# Mutations in a minibinder against a Chloroflexota methyltransferase

The target is a methyltransferase from a Chloroflexota bacterium.

Target sequence: MGKILFPYPLYTDSRVISFYDKINLPRLLDYDQISLLTTSTSKTLVIGSNNTVFVESLKKAFSELIVIDEIADLHYQTDKFSLIIFSDFSFMNILDAEDQREAFRILLEKLEHNGEIILNLELFNGDKFLEDPSISSFVCQTEIDDEIFMFFTRQEYDYFSQILYQNFTLEILNLSGELKNTLKFDQEVRYTFLPEIKHLFKLVGLEIKQIYSSFDGSQLLENSDEAVFILGK

Starting binder sequence: MIYVEIERQPDGTVSVDLYLPPGVSIDDDDVAALREEAAGPDVTIQDAARKVQALLRAYGYEDFGQYDPKQAAEDAAEFEYRERRRR

Predicted starting complex, target first:
């Protein structure tokens, strides 16, 4: 199930969270492999506390883990980190390009000499830009306990600002097929292109040490939907 | 996993296609009836999805998703790998 690549929901109904966790289960299991992508073993920082599965997986692998909601919380940190990890797709929640540059400036001040940064991004291709934003698309249906969850999306791209607006609809039916609830929630992410993000890393003084297509260490291919970056000074 | 294609066509109708993995069988008459019902007047994407859900659950299948050629190819490769090991 690689069709739903978006940041963990920032705020929503517990049923939406259960749905998200179920449809993304294979990806959640890959979180345990993140420690294999790096040799850094000392003080580690995770940015994006709302993805509790991500955080709990990393706590098992890294003995000294500090978790923050957002980069501004680093104001009070006096120590440096050997490893800084953005939780799954959470870098995309930074909606302004200037804020993305400022985020790295702050992080580089807190990164040890040989430290690394791990983040991942969804990769977008031209076919996605041909979608009609006025029409809902069916994504998937799954059963959780005694309820049927049907998931629909409508997506709109702002090509000037590079913002993806996602309108999600989750219909919840009983087992007889009767609609019991409709939950709607929206999400905004900033999408980037691979050459663009590579220029950003160079601009801020970061070196790309490795790129993978998944937290499981898979090779990046031309048709990959995701890129996982291991960055260093 | 069972994949479907549920799409609104240029003429305003909704089309439904089922992509069944090996070992999954659904009566051709039932599939044809589903397609005819989905193509009816004033059918929405949500209506079509509910009709698909009803049919698949009647055959005991609880999960399905919109067709993704990349994911479908990965599923097919995994099935062939497992079949070779069983032989």
């Amino acid at each position: 199930m690689g069709k739903i690549l978006f940041p963990y929901p920032l705020y929503t109904d517990s049923r939406v969270i259960s749905f998200y966790d179920k449809i993304n289960l294979p990806r959640l299991l890959d979180y345990d492999q993140i420690s294999l992508l790096t040799t850094s073993t000392s003080k580690t920082l995770v940015i994006g506390s709302n993805n509790t599965v991500f955080v709990e997986s990393l706590k098992k692998a890294f003995s000294e883990l500090i978790v923050i909601d957002e980069i501004a919380d680093l104001h009070y940190q006096t120590d440096k980190f050997s490893l800084i990890i953005f939780s799954d797709f959470s870098f995309m929640n930074i909606l302004d390009a200037e804020d993305q540059r400022e985020a790295f400036r702050i992080l580089l001040e807190k990164l040890e000499h040989n430290g690394e940064i791990i983040l991942n991004l969804e990769l977008f291709n031209g076919d996605k830009f041909l979608e009609d934003p006025s029409i809902s698309s069916f994504v998937c249906q799954t059963e959780i306990d005694d309820e049927i969850f049907m998931f629909f999306t409508r997506q709109e791209y702002d090509y000037f600002s590079q913002i993806l607006y996602q309108n999600f609809t989750l219909e919840i039916l009983n087992l007889s097929g009767e609609l019991k609830n409709t939950l709607k929630f929206d999400q905004e992410v900033r999408y980037t292109f691979l050459p663009e993000i590579k220029h950003l890393f160079k601009l801020v003084g970061l070196e790309i040490k490795q790129i993978y297509s998944s937290f499981d260490g898979s090779q990046l291919l031309e048709n990959s939907d995701e890129a996982v970056f291991i960055l260093g000074k | 996993m069972i994949y479907v294609e549920i799409e609104r066509q240029p003429d305003g109708t909704v089309s439904v296609d089922l992509y069944l993995p090996p070992g999954v069988s659904i009566d051709d008459d039932d599939v044809a009836a589903l397609r005819e019902e989905a193509a009816g007047p004033d059918v929405t994407i949500q209506d079509a999805a509910r009709k698909v859900q009803a049919l698949l659950r009647a055959y005991g299948y609880e999960d399905f998703g919109q067709y993704d050629p990349k994911q479908a190819a990965e599923d097919a490769a995994e099935f062939e790998y497992r079949e070779r090991r069983r032989r």

None of these binders has been made or assayed, so all structures and effects on binding are predictions.

## Trial 1: Y67->R

Binder residue Y67 lies in a loop and has no lasting contact with the target. The modeled complex suggests that Y67->R leaves binding about the same. The arginine finds no partner either, which probably explains the result, although the binder's I45 gains a contact with target F138. The starting design remains the current lead.

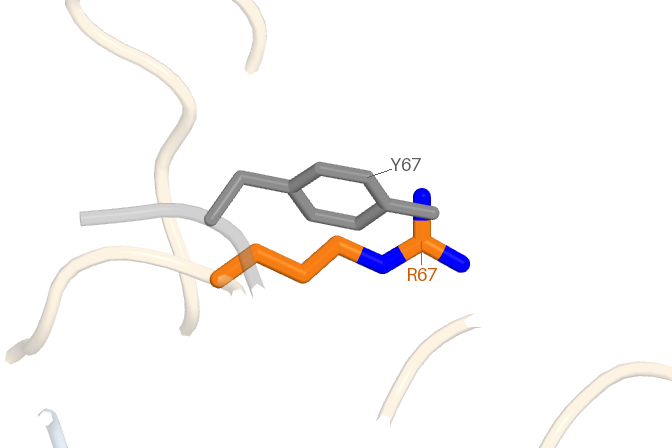
Y67->R, with no target residue near enough to draw; close-ups show the old side chain in gray, the new one in orange and target residues in blue. Only one of the repeated predictions is pictured each time, with dashes for its possible hydrogen bonds; the description keeps to bonds found in a majority of the models.

## Trial 2: R57->Y + A58->P

In the binder's second helix, R57 forms a salt bridge with target E143 and rests against L175, while A58 makes no stable contact. The predicted effect of R57->Y + A58->P is roughly neutral. Y57 keeps the L175 contact without the salt bridge, P58 stays off the target, and binder I45 again reaches target F138. The salt bridge therefore looks dispensable. Neither mutation is kept.

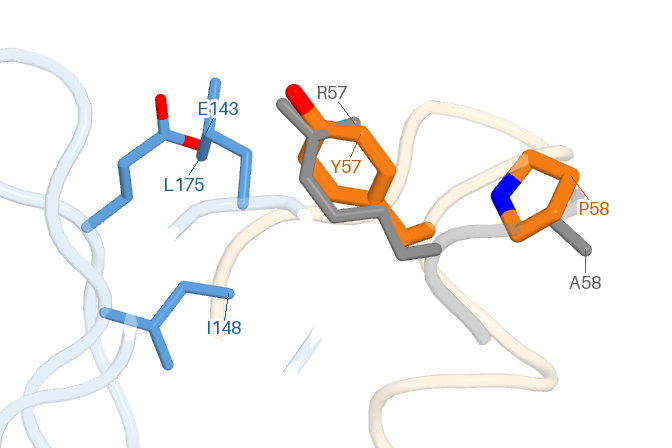
R57->Y + A58->P, with target E143, I148 and L175.

## Trial 3: R50->H + R57->W + F64->L

Binder R50, in the second helix, pairs with target E171 and touches M150 and L173. R57 pairs with target E143, and F64, in the binder's third strand, lies against target F138 and Q141, with a backbone hydrogen bond to the latter. R50->H + R57->W + F64->L seems to diminish predicted affinity sharply. No reliable binding pose emerges. Removing two arginines and an aromatic ring at once may be too disruptive, but their shares cannot be separated. The current lead stands.

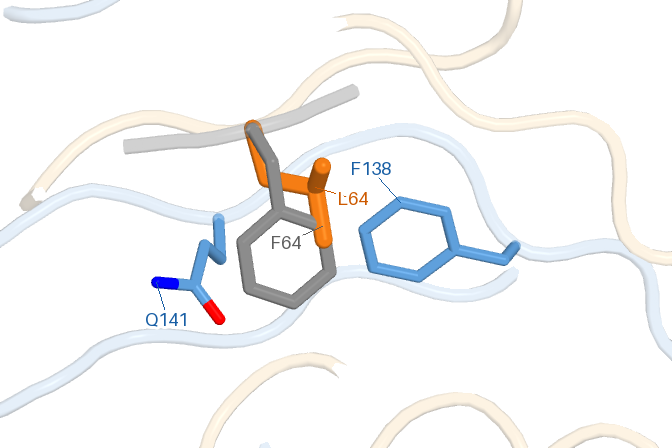
F64->L, with target F138 and Q141.

## Trial 4: V4->I + R8->K + Q46->K

In the binder's first strand, V4 touches target F138 and R8 has no regular partner. Q46, in the second helix, sits against target F152. The modeled complex suggests that V4->I + R8->K + Q46->K loosens binding. The new residues reproduce the old contacts, but binder R50 loses touch with target M150. A disturbance of nearby packing is possible, though it cannot be traced to one mutation. All three are dropped.

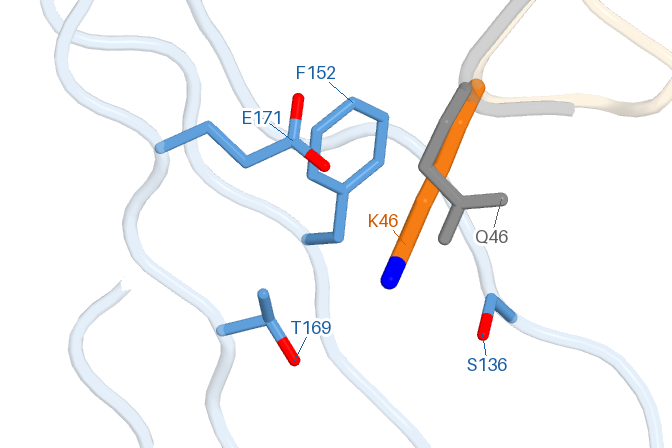
Q46->K, with target S136, F152, T169 and E171.

## Trial 5: R50->Q + R57->Q + F64->M

Binder R50 and R57 supply the salt bridges to target E171 and E143, and F64 covers target F138 and Q141. The computed effect of R50->Q + R57->Q + F64->M is strongly detrimental, and the binder cannot be placed with confidence. Glutamine lacks arginine's charge, and methionine lacks a flat ring. Since trial 2 tolerates losing R57, positions 50 and 64 are the likelier causes. The current lead is unchanged.

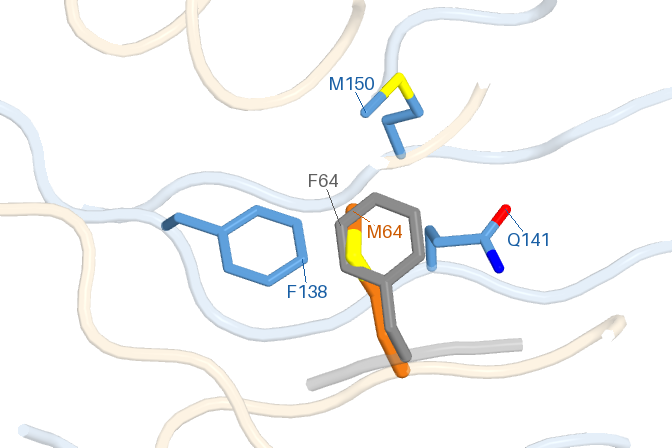
F64->M, with target F138, Q141 and M150.

## Trial 6: Q53->Y + Q66->I + K70->Y

Binder Q53, in the second helix, contacts target Q141, I148 and M150. Q66, in the third strand, touches target F138 and V139 and bonds backbone to backbone with V139. K70, in the third helix, pairs with target D225 and hydrogen-bonds to the N223 backbone. Q53->Y + Q66->I + K70->Y appears to reduce predicted affinity greatly. With three contact sites altered and no trustworthy pose, the cause is unresolved. The set is discarded.

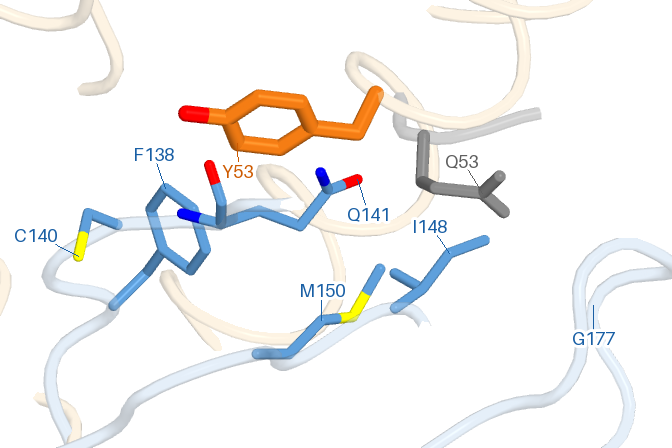
Q53->Y, with the variant laid onto the earlier design's pose near target Q141, I148 and M150.

## Trial 7: Q53->M + E62->L + Y67->S

Binder Q53 meets target Q141, I148 and M150, while Y67 has no partner. The binder's loop residue E62 hydrogen-bonds through its backbone to target Q141 and lies against the like-charged E143. Modeling suggests that Q53->M + E62->L + Y67->S loosens binding severely. The bound arrangement becomes uncertain, leaving no contacts to explain the loss. None of the three is retained.

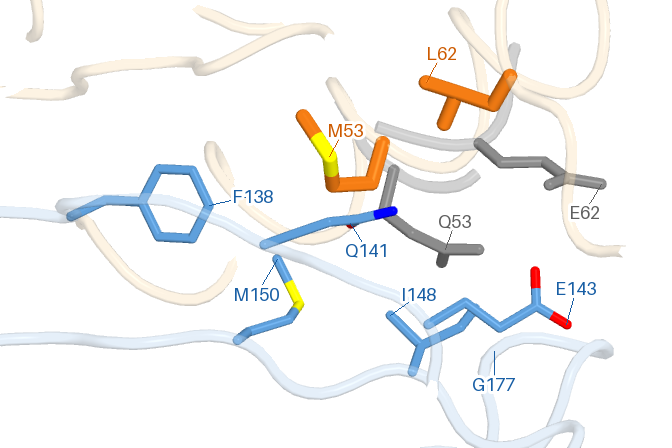
Q53->M + E62->L, with target Q141, E143, I148 and M150.

## Trial 8: F64->Y

Binder F64 lies against target F138 and Q141, where the third strand joins the target's backbone. The predicted effect of F64->Y is highly detrimental, and no dependable pose remains. Tyrosine adds only a hydroxyl, which may lack room or a hydrogen-bond partner here. Leucine and methionine also appear in variants that lose the pose, so the site probably needs both the shape and the nonpolar character of phenylalanine. F64 stays.

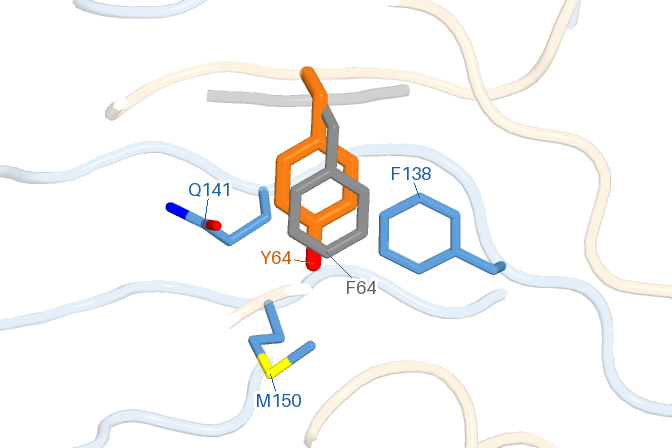
F64->Y, with target F138, Q141 and M150.

## Trial 9: E62->K

Binder E62 places a negative charge beside target E143 while its backbone bonds to Q141. E62->K seems to enhance predicted affinity. K62 keeps the backbone bond and still touches target E143, without forming a salt bridge. The benefit most likely comes from removing the repulsion between two carboxylates. This variant becomes the current lead.

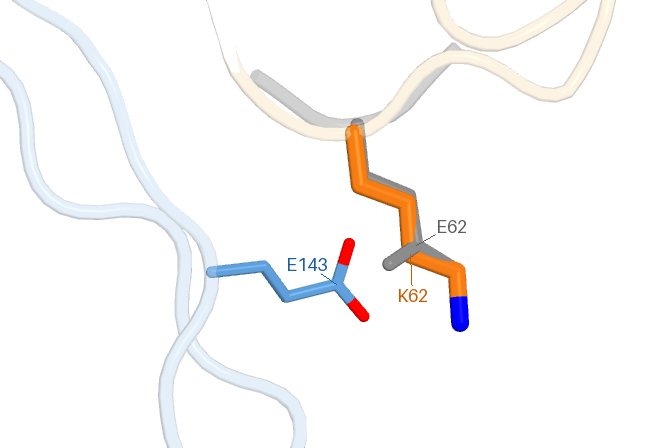
E62->K, with target E143.

## Trial 10: Q53->A + Q66->L

Binder Q53 reaches target Q141, I148 and M150, and Q66 contacts target F138 and V139. The modeled complex suggests that Q53->A + Q66->L weakens binding. A53 only grazes target Q141 and M150. L66 keeps the contact and backbone bond with target V139, but both it and binder V4 lose F138. Thinner coverage of these two hydrophobic areas is a plausible cause. The current lead is retained.

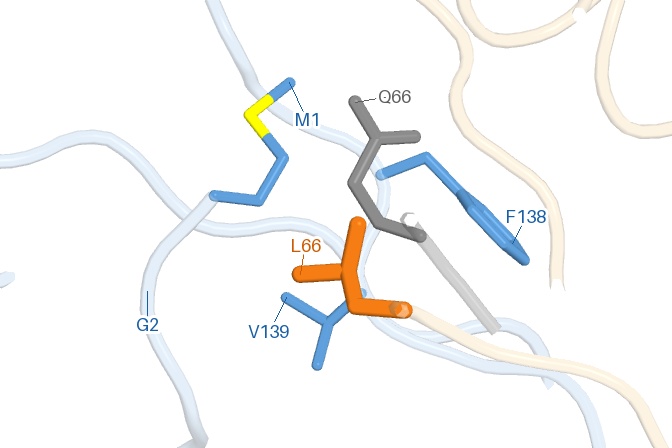
Q66->L, with target M1, G2, F138 and V139.

## Trial 11: E5->K + Q53->F + A58->P

Binder E5, in the first strand, and A58 make no persistent target contact, whereas Q53 lies against target Q141, I148 and M150. The computed effect of E5->K + Q53->F + A58->P is favorable. F53 contacts target I148, M150 and G177, while binder K62 loses touch with target E143. K5 and P58 remain off the target. A ring suits this largely nonpolar patch and may account for the gain, but it is not tested alone. All three mutations enter the current lead.

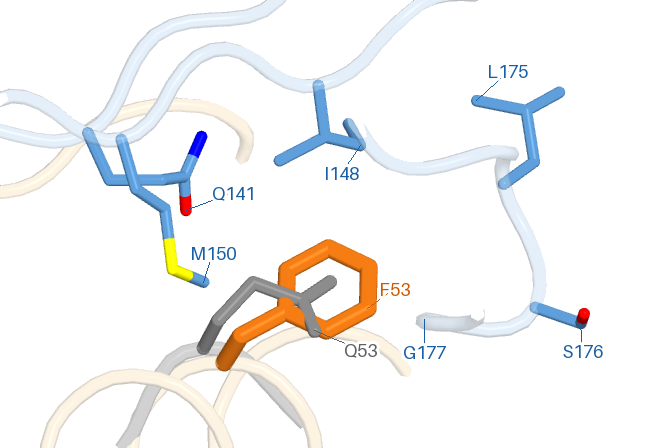
Q53->F, with target Q141, I148, M150 and G177.

## Trial 12: V4->I + R57->K + K70->R

In the current lead, binder V4 touches target F138, R57 pairs with target E143, and K70 only brushes target N223, S224 and D225. V4->I + R57->K + K70->R appears to lower predicted affinity substantially. I4 keeps its contact, and K57 trades the salt bridge for a hydrogen bond to the target's L175 backbone. R70 bonds to the target's N223 backbone and pairs with D225, and binder K62 now pairs with target E143. These mostly favorable-looking contacts do not explain the loss. The mutations are not adopted.

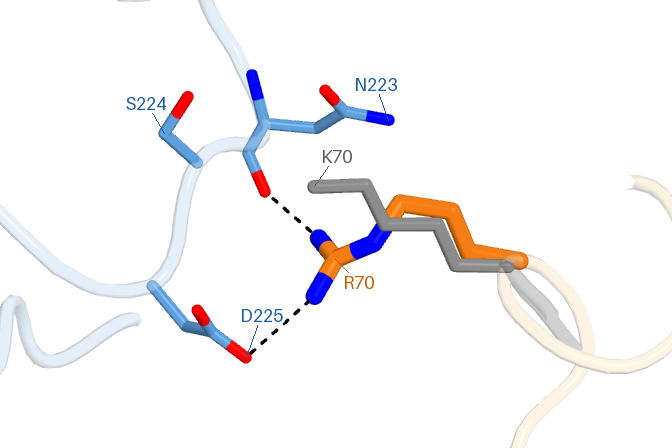
K70->R, with target N223, S224 and D225.

## Trial 13: Q46->D + D68->E + K70->P

Binder Q46 rests on target F152. The binder's loop residue D68 skims target G2, and K70 lightly meets target N223 to D225. Modeling suggests that Q46->D + D68->E + K70->P loosens binding. D46 still touches target F152 but brings a negative charge close to E171, and neither E68 nor P70 holds a contact. Charge repulsion and the loss of a lysine near target D225 could both contribute. The current lead stands.

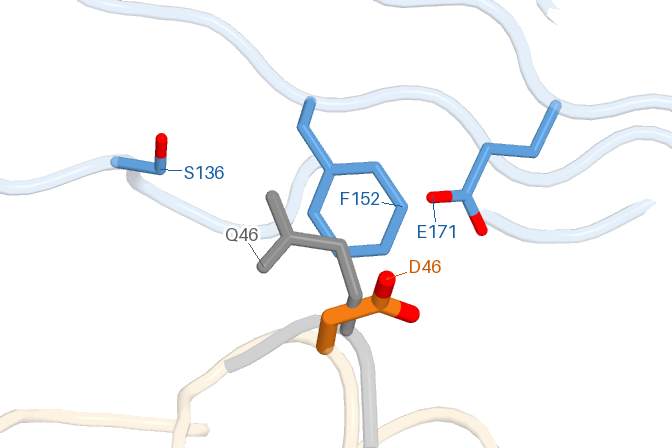
Q46->D, with target S136, F152 and E171.

## Trial 14: I45->L + F53->I + K70->E

Binder I45, in the second helix, contacts target F138 and F152. F53 covers target I148, M150 and G177, and K70 lies loosely by target D225. The predicted effect of I45->L + F53->I + K70->E is markedly detrimental. L45 exchanges target F138 for S136, I53 exchanges G177 for Q141, and E70 only grazes N223. Binder R8 also loses a contact it has acquired with target I135. Poorer hydrophobic fit and an acid in the vicinity of target D225 are possible causes. The set is rejected.

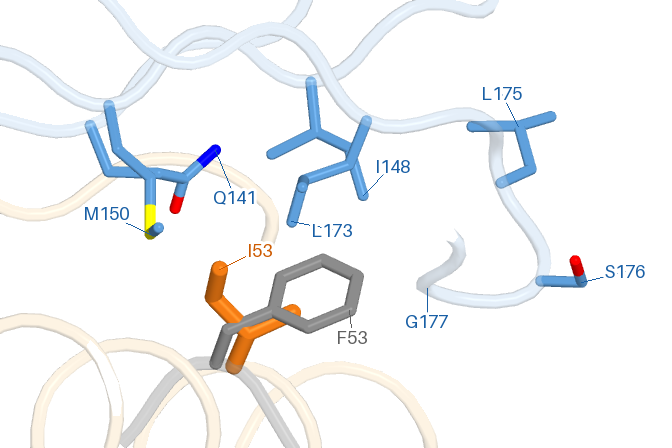
F53->I, with target Q141, I148, M150 and G177.

## Trial 15: R57->N + G65->V

Binder R57 pairs with target E143, and G65, in the third strand, has only glancing contact with target F138, V139 and C140. R57->N + G65->V seems to raise predicted affinity. N57 gives up the salt bridge and hydrogen-bonds to the target's L175 backbone, and V65 settles against target C140. Binder F53 gains target Q141 and S176, and K62 regains E143. Valine adds nonpolar surface and favors strand geometry, which may help. The L175 bond also occurs with K57 in trial 12, so it does not guarantee a gain. Both mutations join the current lead.

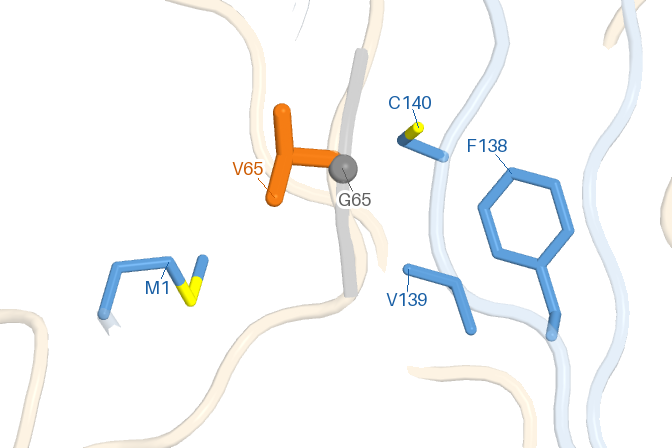
G65->V, with target F138, V139 and C140.

## Trial 16: Q46->E + A49->Y

Binder Q46 touches target F152, and A49, in the same helix, sits against target F138 and F152. The modeled complex suggests that Q46->E + A49->Y loosens binding considerably. E46 hydrogen-bonds to target S136 and touches F152 and E171, while Y49 contacts both phenylalanines. However, the binder shifts, and its V4, I6 and R8 lose their hold on target F138 and I135. The large tyrosine may wedge the surfaces apart, and the acid beside target E171 may add to the cost. Neither is kept.

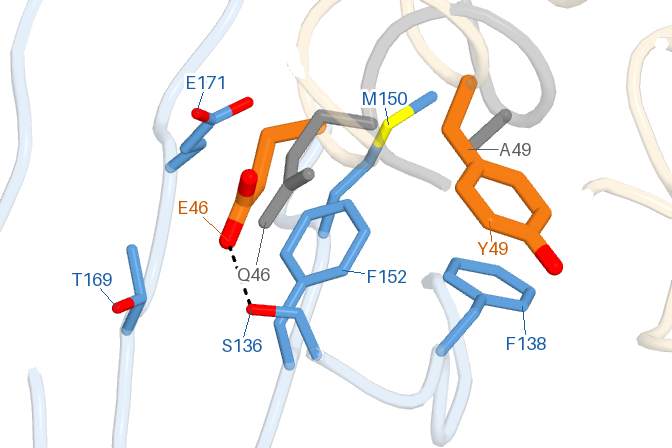
Q46->E + A49->Y, with target S136, F138, F152 and E171.

## The resulting design

The best design comes from trial 15 and carries E5->K + Q53->F + R57->N + A58->P + E62->K + G65->V. It is predicted to bind far better than the starting design, with a confidently modeled interface.

Final binder sequence: MIYVKIERQPDGTVSVDLYLPPGVSIDDDDVAALREEAAGPDVTIQDAARKVFALLNPYGYKDFVQYDPKQAAEDAAEFEYRERRRR

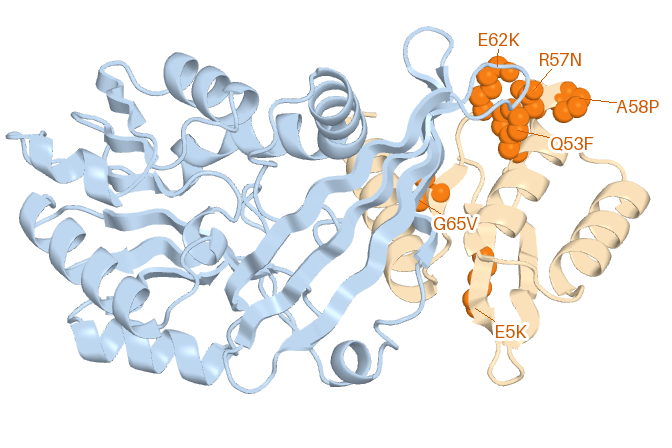
The whole final complex, with the target in pale blue, the binder in pale orange and side chains that differ from the start as orange spheres.

## What the predictions favor

The predictions favor a binder strand that pairs with the target's backbone at V139 and Q141, through binder Q66 and F64, with D63 hydrogen-bonding to target T142 and E143. Position 64 appears to need phenylalanine, since even tyrosine loses the pose. Valine at 65, against target C140, accompanies a gain.

Target F138 and F152 form a hydrophobic center, covered by binder V4, I6, I45, Q46 and A49 along with F64. The models favor keeping these residues, with a small side chain at 49. Against target I148 and M150, phenylalanine is the only replacement at binder position 53 found in an improved design, although every replacement there comes with other mutations.

Around the target's acidic residues, the predictions favor lysine at binder position 62 beside E143, and retaining R50 and K70 opposite E171 and D225. Position 57 can do without its charge, and asparagine there reaches the target's L175 backbone. Acids at binder positions 46, 62 and 70, bulk at 49 and any departure from F64 are best avoided. Extra salt bridges alone do not ensure better predicted binding.